Reshaping a minibinder against a LysR-type protein from Serratia

The starting design is a helical minibinder of 84 residues, set against an HTH lysR-type domain-containing protein from Serratia sp. Ag1.

Target sequence, possibly a single domain: MIKLQQLKIFQMVAELGSIRSASVALHLTQPALTRSLKELEAAFEVDLIIRGTSGVTLTEVGTVFNYFTECCF

Starting binder: SVRRMRRMFRALLEGKSSEELREEYEKMLRKLRKKGLSVEEFEKALERALDAEDDEEFIIEMLKILVKYGMSFHALHKAVQKNQ

Predicted complex (target, then binder):
């Protein structure tokens, strides 16, 4: 089951471009954030983020998710 | 906000939206038809999402629709802001 907190985690990661920065902002561990993101992606059967050496960017679907969550929050 | 978004979609489905919002919505529906997707199924899914008891359930159901139908809410988000 998807939780609203998982969407808020995704939005923070998307905004900051970094799981590390988002973990500091949300006061959660990086493994917890990674788990939350993987659970969100598994629940919708899509990839939302792309992890690279310089941080995180969004897939095409991830960009749509981010726009929608910005409208909500 | 979620409540504003729910009101917007409800107005669209009930035929009570502004002409500008209706035009943007009709553009989106034409894109669905061009992709070979069912507008009837899309609107039924939207109605079910709008029947959600709370905003969290609405958000989740809308995201399922976005994934299935590959839509961008960018144009509709802009229209919502303009009609406030």
């Amino acid at each position: 089951m998807i939780k609203l907190q998982q969407l808020k985690i995704f939005q923070m990661v998307a905004e900051l471009g970094s799981i590390r920065s988002a973990s500091v902002a949300l006061h959660l561990t990086q493994p917890a954030l990674t788990r939350s993101l993987k659970e969100l992606e598994a629940a919708f059967e899509v990839d939302l983020i792309i992890r690279g050496t310089s941080g995180v960017t969004l897939t095409e679907v991830g960009t749509v998710f981010n726009y929608f969550t910005e409208c909500c929050f | 906000s979620v409540r504003r978004m729910r009101r917007m979609f409800r107005a669209l489905l009930e035929g009570k939206s502004s002409e500008e919002l209706r035009e943007e919505y009709e553009k989106m529906l034409r894109k669905l038809r061009k992709k070979g997707l069912s507008v009837e199924e899309f609107e039924k899914a939207l109605e079910r999402a709008l029947d959600a008891e709370d905003d969290e359930e609405f958000i989740i159901e809308m995201l399922k629709i976005l994934v299935k139908y590959g839509m961008s809410f960018h144009a509709l988000h802009k229209a919502v802001q303009k009609n406030q």

The binder lays its fourth helix across a largely hydrophobic patch that includes target L7, F44, V64, F65 and F68, while its N-terminus rests against target C71 and C72. All structures and outcomes here come from computation, and none has been measured. Mutations are always in the binder, and target residues are labelled as such.

1. Binder H74, in the fifth helix, has no steady target contact. Were the binder to carry H74->L, how would it fare? Likely on par with the starting design, which remains the running best. The leucine meets target V64 and Y67, and binder H77, K78 and Q81 gain contacts while binder F73 leaves target F68. The new packing brings no evident benefit.

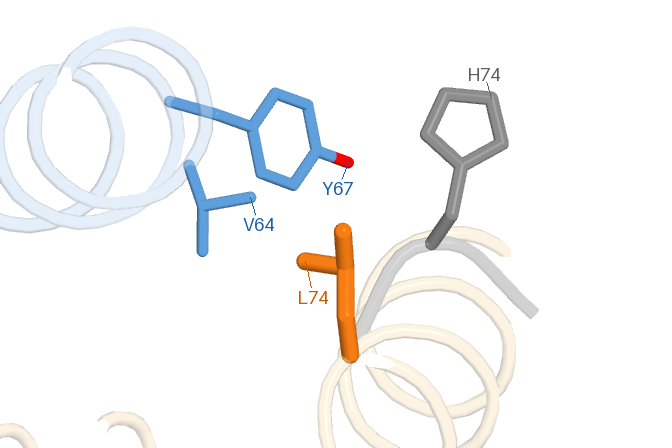
H74->L near target V64 and Y67, with the old binder overlaid on the new pose (old side chain gray, new orange, target blue). These views use one predicted model apiece and draw its polar contacts as dashes; only those that persist from model to model count as bonds in the text.

2. In the fourth helix, L63 touches target L7, F44, F65 and F68, K64 touches target F44, and L66 touches target V64 and F68. Will the target be bound less tightly after L63->Y/K64->E/L66->N? Yes, less tightly by prediction, and no reliable pose emerges. Adding polar groups to an oily interface may be the trouble.

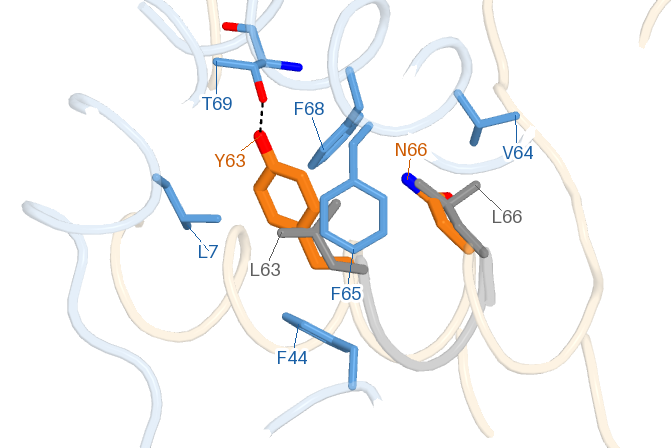
L63->Y and L66->N with target L7, F44, V64, F65 and F68.

3. E56 lies against target L4, L66 against target V64 and F68, and V67 against target F44 and F65. Is E56->L/L66->V/V67->L a tighter or a looser binder than the running best? Neither; predicted affinity is about the same, so the mutations are dropped. L56 adds target K3 and L67 adds target V46, but V66 only grazes its partners and L63 loses target L7. Gains and losses may cancel.

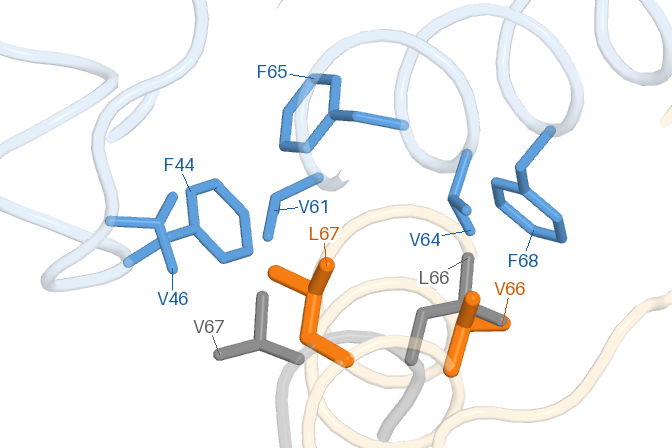
V67->L and L66->V among target F44, V46, V64, F65 and F68.

4. M5, in the first helix, rests on target F68 and C71, beside the patch covered by L63 and L66. How would M5->L/L63->I/L66->F fare? Likely far worse than the running best, with no trustworthy pose. All three positions stay hydrophobic, which suggests that shape matters too.

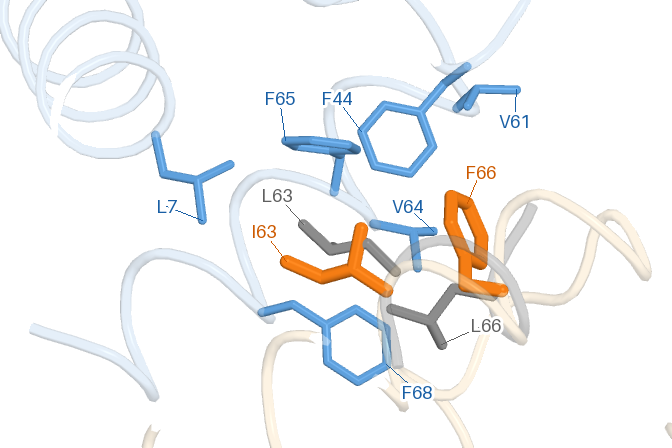
L63->I and L66->F with target L7, F44, V64, F65 and F68.

5. I59, in the fourth helix, contacts target F68, C72 and F73, while L63 covers the central patch and K64 meets target F44. Does I59->L/L63->A/K64->R weaken binding? Yes, the prediction is far weaker, and the binder cannot be placed with confidence. Alanine at 63 could leave a cavity, though its effect is not isolated.

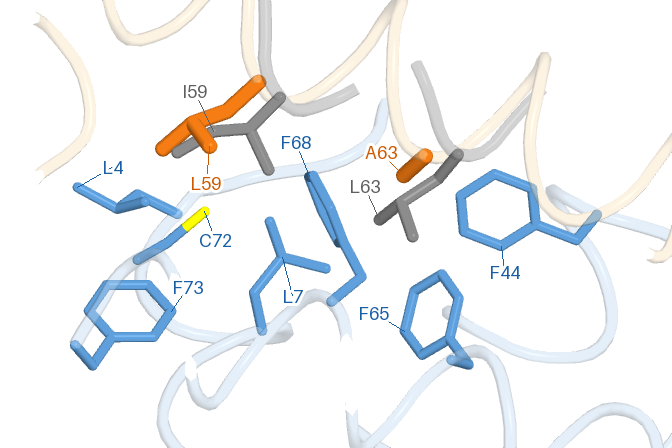
I59->L and L63->A with target L7, F44, F65, F68, C72 and F73.

6. E56 touches target L4, binder F73 touches target F68, and H74 has no stable partner. Is E56->Q/F73->L/H74->N tighter or looser? Much looser, the model predicts. The pose is too uncertain for contacts to explain why.

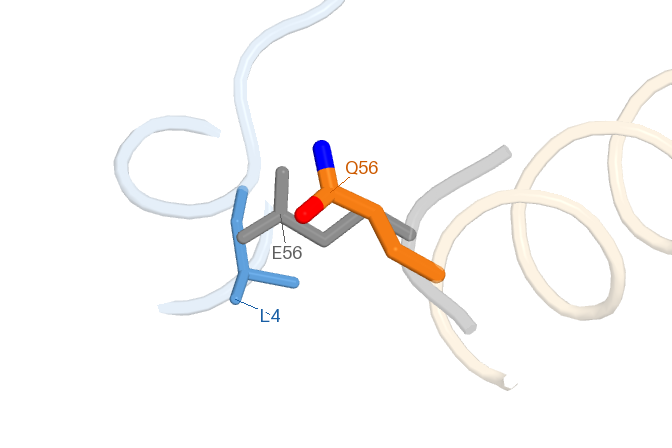
E56->Q beside target L4.

7. K34, in the second helix, and G70 and H77, in the fifth, make no steady target contacts. How would a binder carrying K34->R/G70->P/H77->I fare? Likely far better, and it becomes the running best. P70 settles on target V61 and I77 on target Y67 and F68, while R34 stays off the interface. Binder M71 gains target E60, I60 gains target F44 and L66 gains target F65, although binder I59 and F73 lose target F68. Proline may steady the start of the helix while isoleucine covers aromatic rings, but the credit is shared.

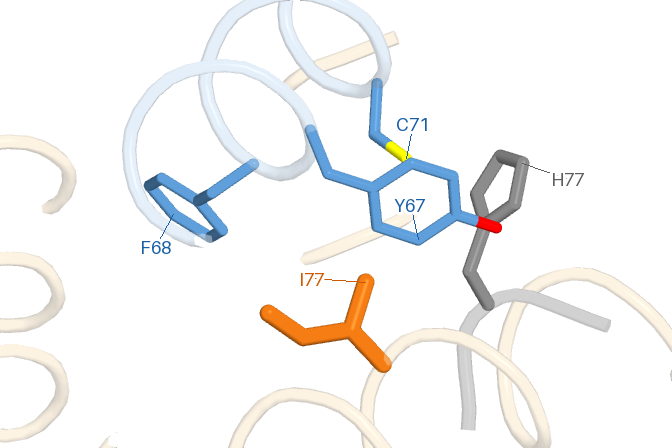
H77->I near target Y67, F68 and C71, with the old binder overlaid on the new pose.

8. S1 makes a backbone hydrogen bond with target C71, M62 leans on target F68, and P70 on target V61. Will S1->Y/M62->F/P70->M loosen the grip? Yes, greatly in the prediction, which yields no dependable pose. Crowding from larger side chains or the loss of proline's rigidity could be responsible.

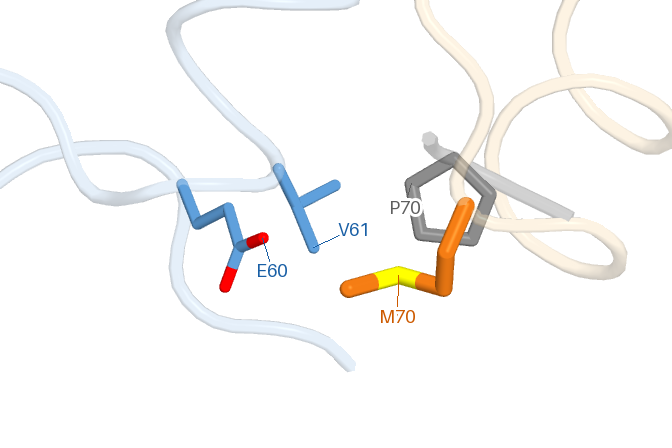
P70->M beside target E60 and V61.

9. V2 touches target C72, K64 touches target F44, and N83, in the tail, has no steady partner. Is V2->A/K64->F/N83->E a tighter or a looser binder? Tighter by prediction, so all three mutations carry forward. A2 keeps target C72 and adds a backbone hydrogen bond to it, F64 spans target I2 and F44, and E83 stays clear. L63 gains target T69, while I60 loses target F44. Plausibly alanine lets the backbones approach and phenylalanine suits this nonpolar spot better than lysine.

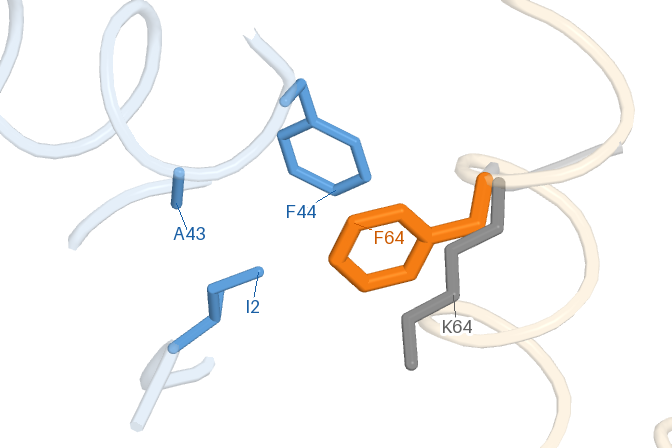
K64->F with target I2, A43 and F44.

10. L66 now contacts target V64, F65 and F68. How would L66->V fare on its own? Likely better, making this the running best. Valine keeps target V64 and F68 but gives up F65, so added contacts are not the explanation. A smaller side chain may fit this version of the interface more comfortably; in variant 3, with different neighbours, it brought no net gain.

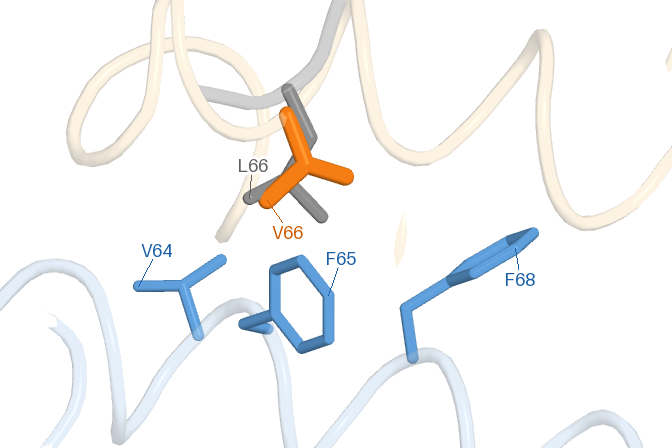
L66->V beside target V64, F65 and F68.

11. M8 in the first helix, S17 in a loop and E47 in the third helix all lack steady target contacts. Is binding weaker after M8->Y/S17->A/E47->Q? No, it is predicted to be about equally tight, and the running best stands. The replacements do not engage the target either, which probably explains the tie.

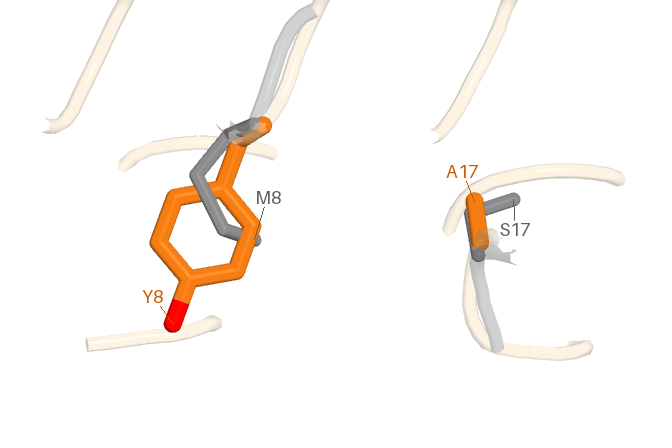
M8->Y and S17->A, with no target residue close enough to draw.

12. Is E47->Q alone, at that same non-contacting position, tighter or looser? Neither; expected affinity matches the running best, and E47 stays. Glutamine also makes no steady contact, so this charge seems to matter little.

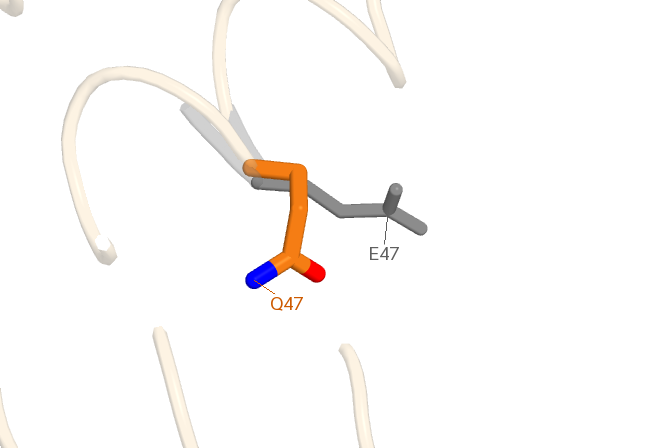
E47->Q, with no target residue close enough to draw.

13. I59 touches target C72, L63 touches target L7, F44, F65, F68 and T69, and Q81, in the fifth helix, touches target C71. How would I59->A/L63->M/Q81->E fare? Likely worse than the running best. Those contacts all survive, and A59 and M63 even add target F73, so the contacts do not explain the loss. Flexible methionine may fill the site less snugly than leucine.

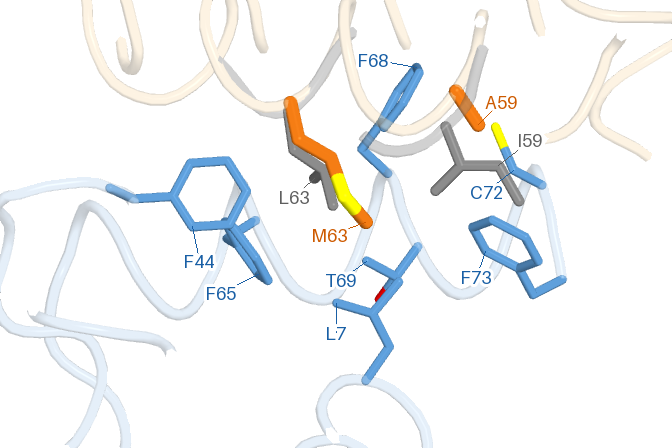
L63->M and I59->A among target L7, F44, F65, F68, C72 and F73.

14. S17 is off the interface, M71 touches target E60, and H74 now rests on target V64 and Y67. Will the target be held less tightly after S17->A/M71->A/H74->P? Yes, according to the model. A17 stays clear, A71 loses target E60, and P74 keeps only target V64. Binder A2, V67 and K78 also lose their packing with target C72, F44 and Y67, respectively. A proline further into the helix may distort it.

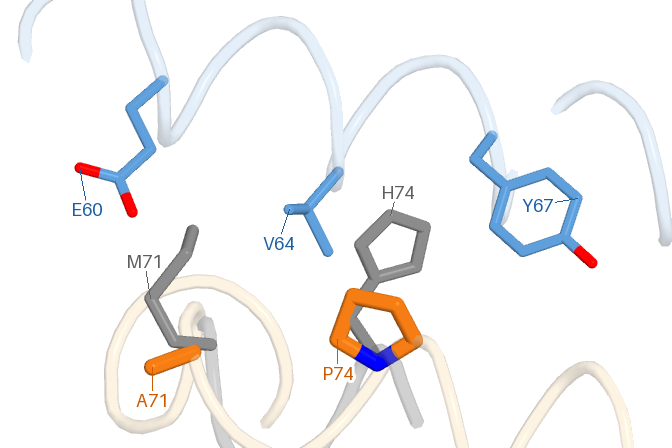
H74->P and M71->A with target E60, V64 and Y67.

15. I77 lies across target Y67 and F68. Is the I77->A variant tighter or looser? Looser, in the prediction. Alanine reaches only target Y67, and binder F73 regains target F68 without making up the difference. This single mutation suggests that isoleucine's hydrophobic bulk is useful here.

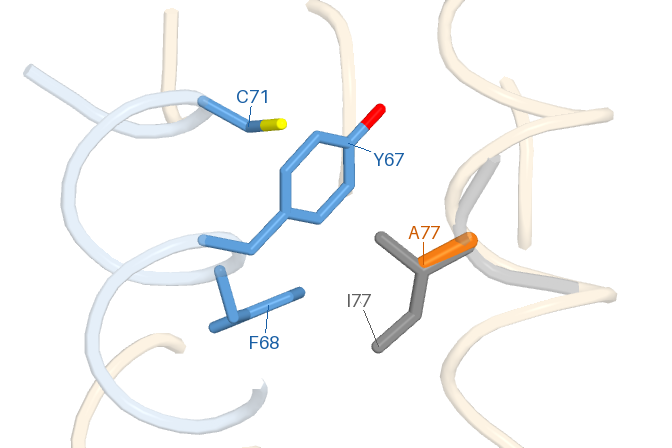
I77->A near target Y67, F68 and C71.

16. A11, in the first helix, has no steady target contact. How would the binder fare with A11->L? Likely on par with the running best, which is kept. Leucine does not engage the target either, so its extra bulk appears to go unused.

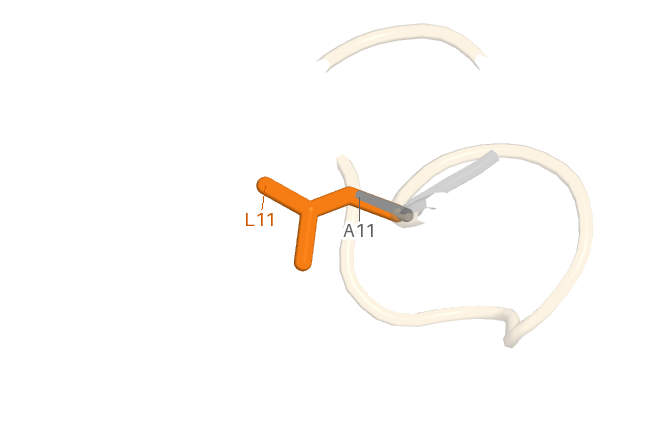
A11->L, with no target residue close enough to draw.

17. L63 covers the central patch, F64 touches target I2 and F44, and H74 touches target V64 and Y67. Does L63->Y/F64->W/H74->I weaken binding? Yes, it is predicted to be far weaker. Y63 keeps leucine's partners and adds a hydrogen bond to target T69, and P70 gains target V64. However, W64 trades target I2 for A43, I74 loses target Y67, and A2 no longer packs against target C72. The larger rings may strain the fit.

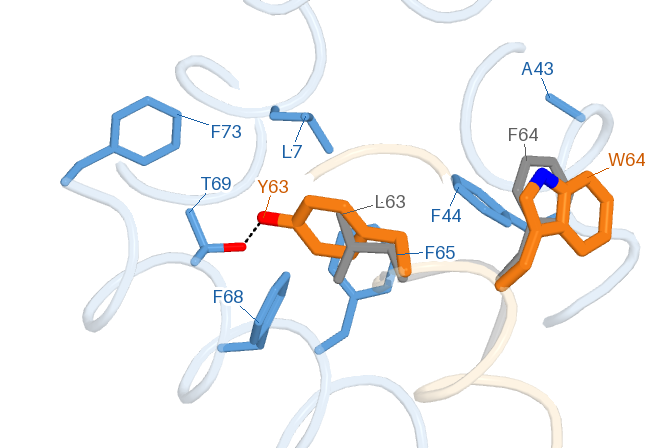
L63->Y and F64->W among target L7, A43, F44, F65, F68 and T69.

The best design overall is variant 10, carrying V2->A/K34->R/K64->F/L66->V/G70->P/H77->I/N83->E. It is predicted to bind far better than the start, with a confidently modelled interface.

Final binder: SARRMRRMFRALLEGKSSEELREEYEKMLRKLRRKGLSVEEFEKALERALDAEDDEEFIIEMLFIVVKYPMSFHALIKAVQKEQ

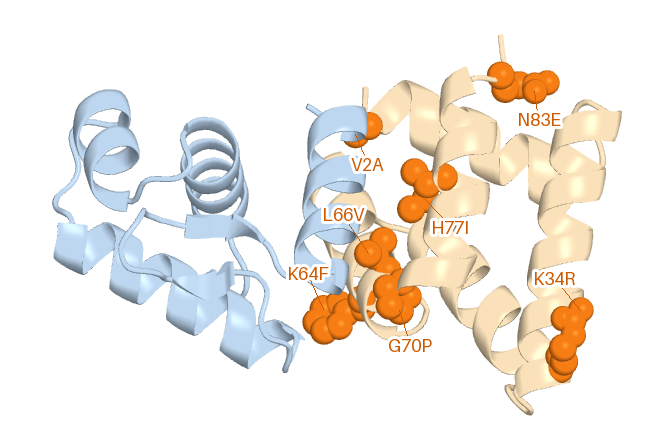
The final complex, with the target pale blue, the binder pale orange and side chains that differ from the start as orange spheres.

For this target, the predictions favor a well-fitted hydrophobic face. At its centre is leucine at binder position 63, against target L7, F44, F65, F68 and T69. Every variant replacing it fares worse, though none changes it alone. Around it, the predictions favor compact valine at 66, on target V64 and F68, and a sizeable hydrophobe such as isoleucine at 77, on target Y67 and F68. Phenylalanine at 64 on target I2 and F44, proline at 70 on target V61, and alanine at 2 on target C72 also belong to the best design, but are supported only as parts of groups.

The predictions lean against polar or oversized replacements at 63 and 66, proline at 74, and trimming 77 to alanine. Mutations at 8, 11, 17 and 47, away from the interface, offer little, and extra contacts alone do not reliably improve predicted binding.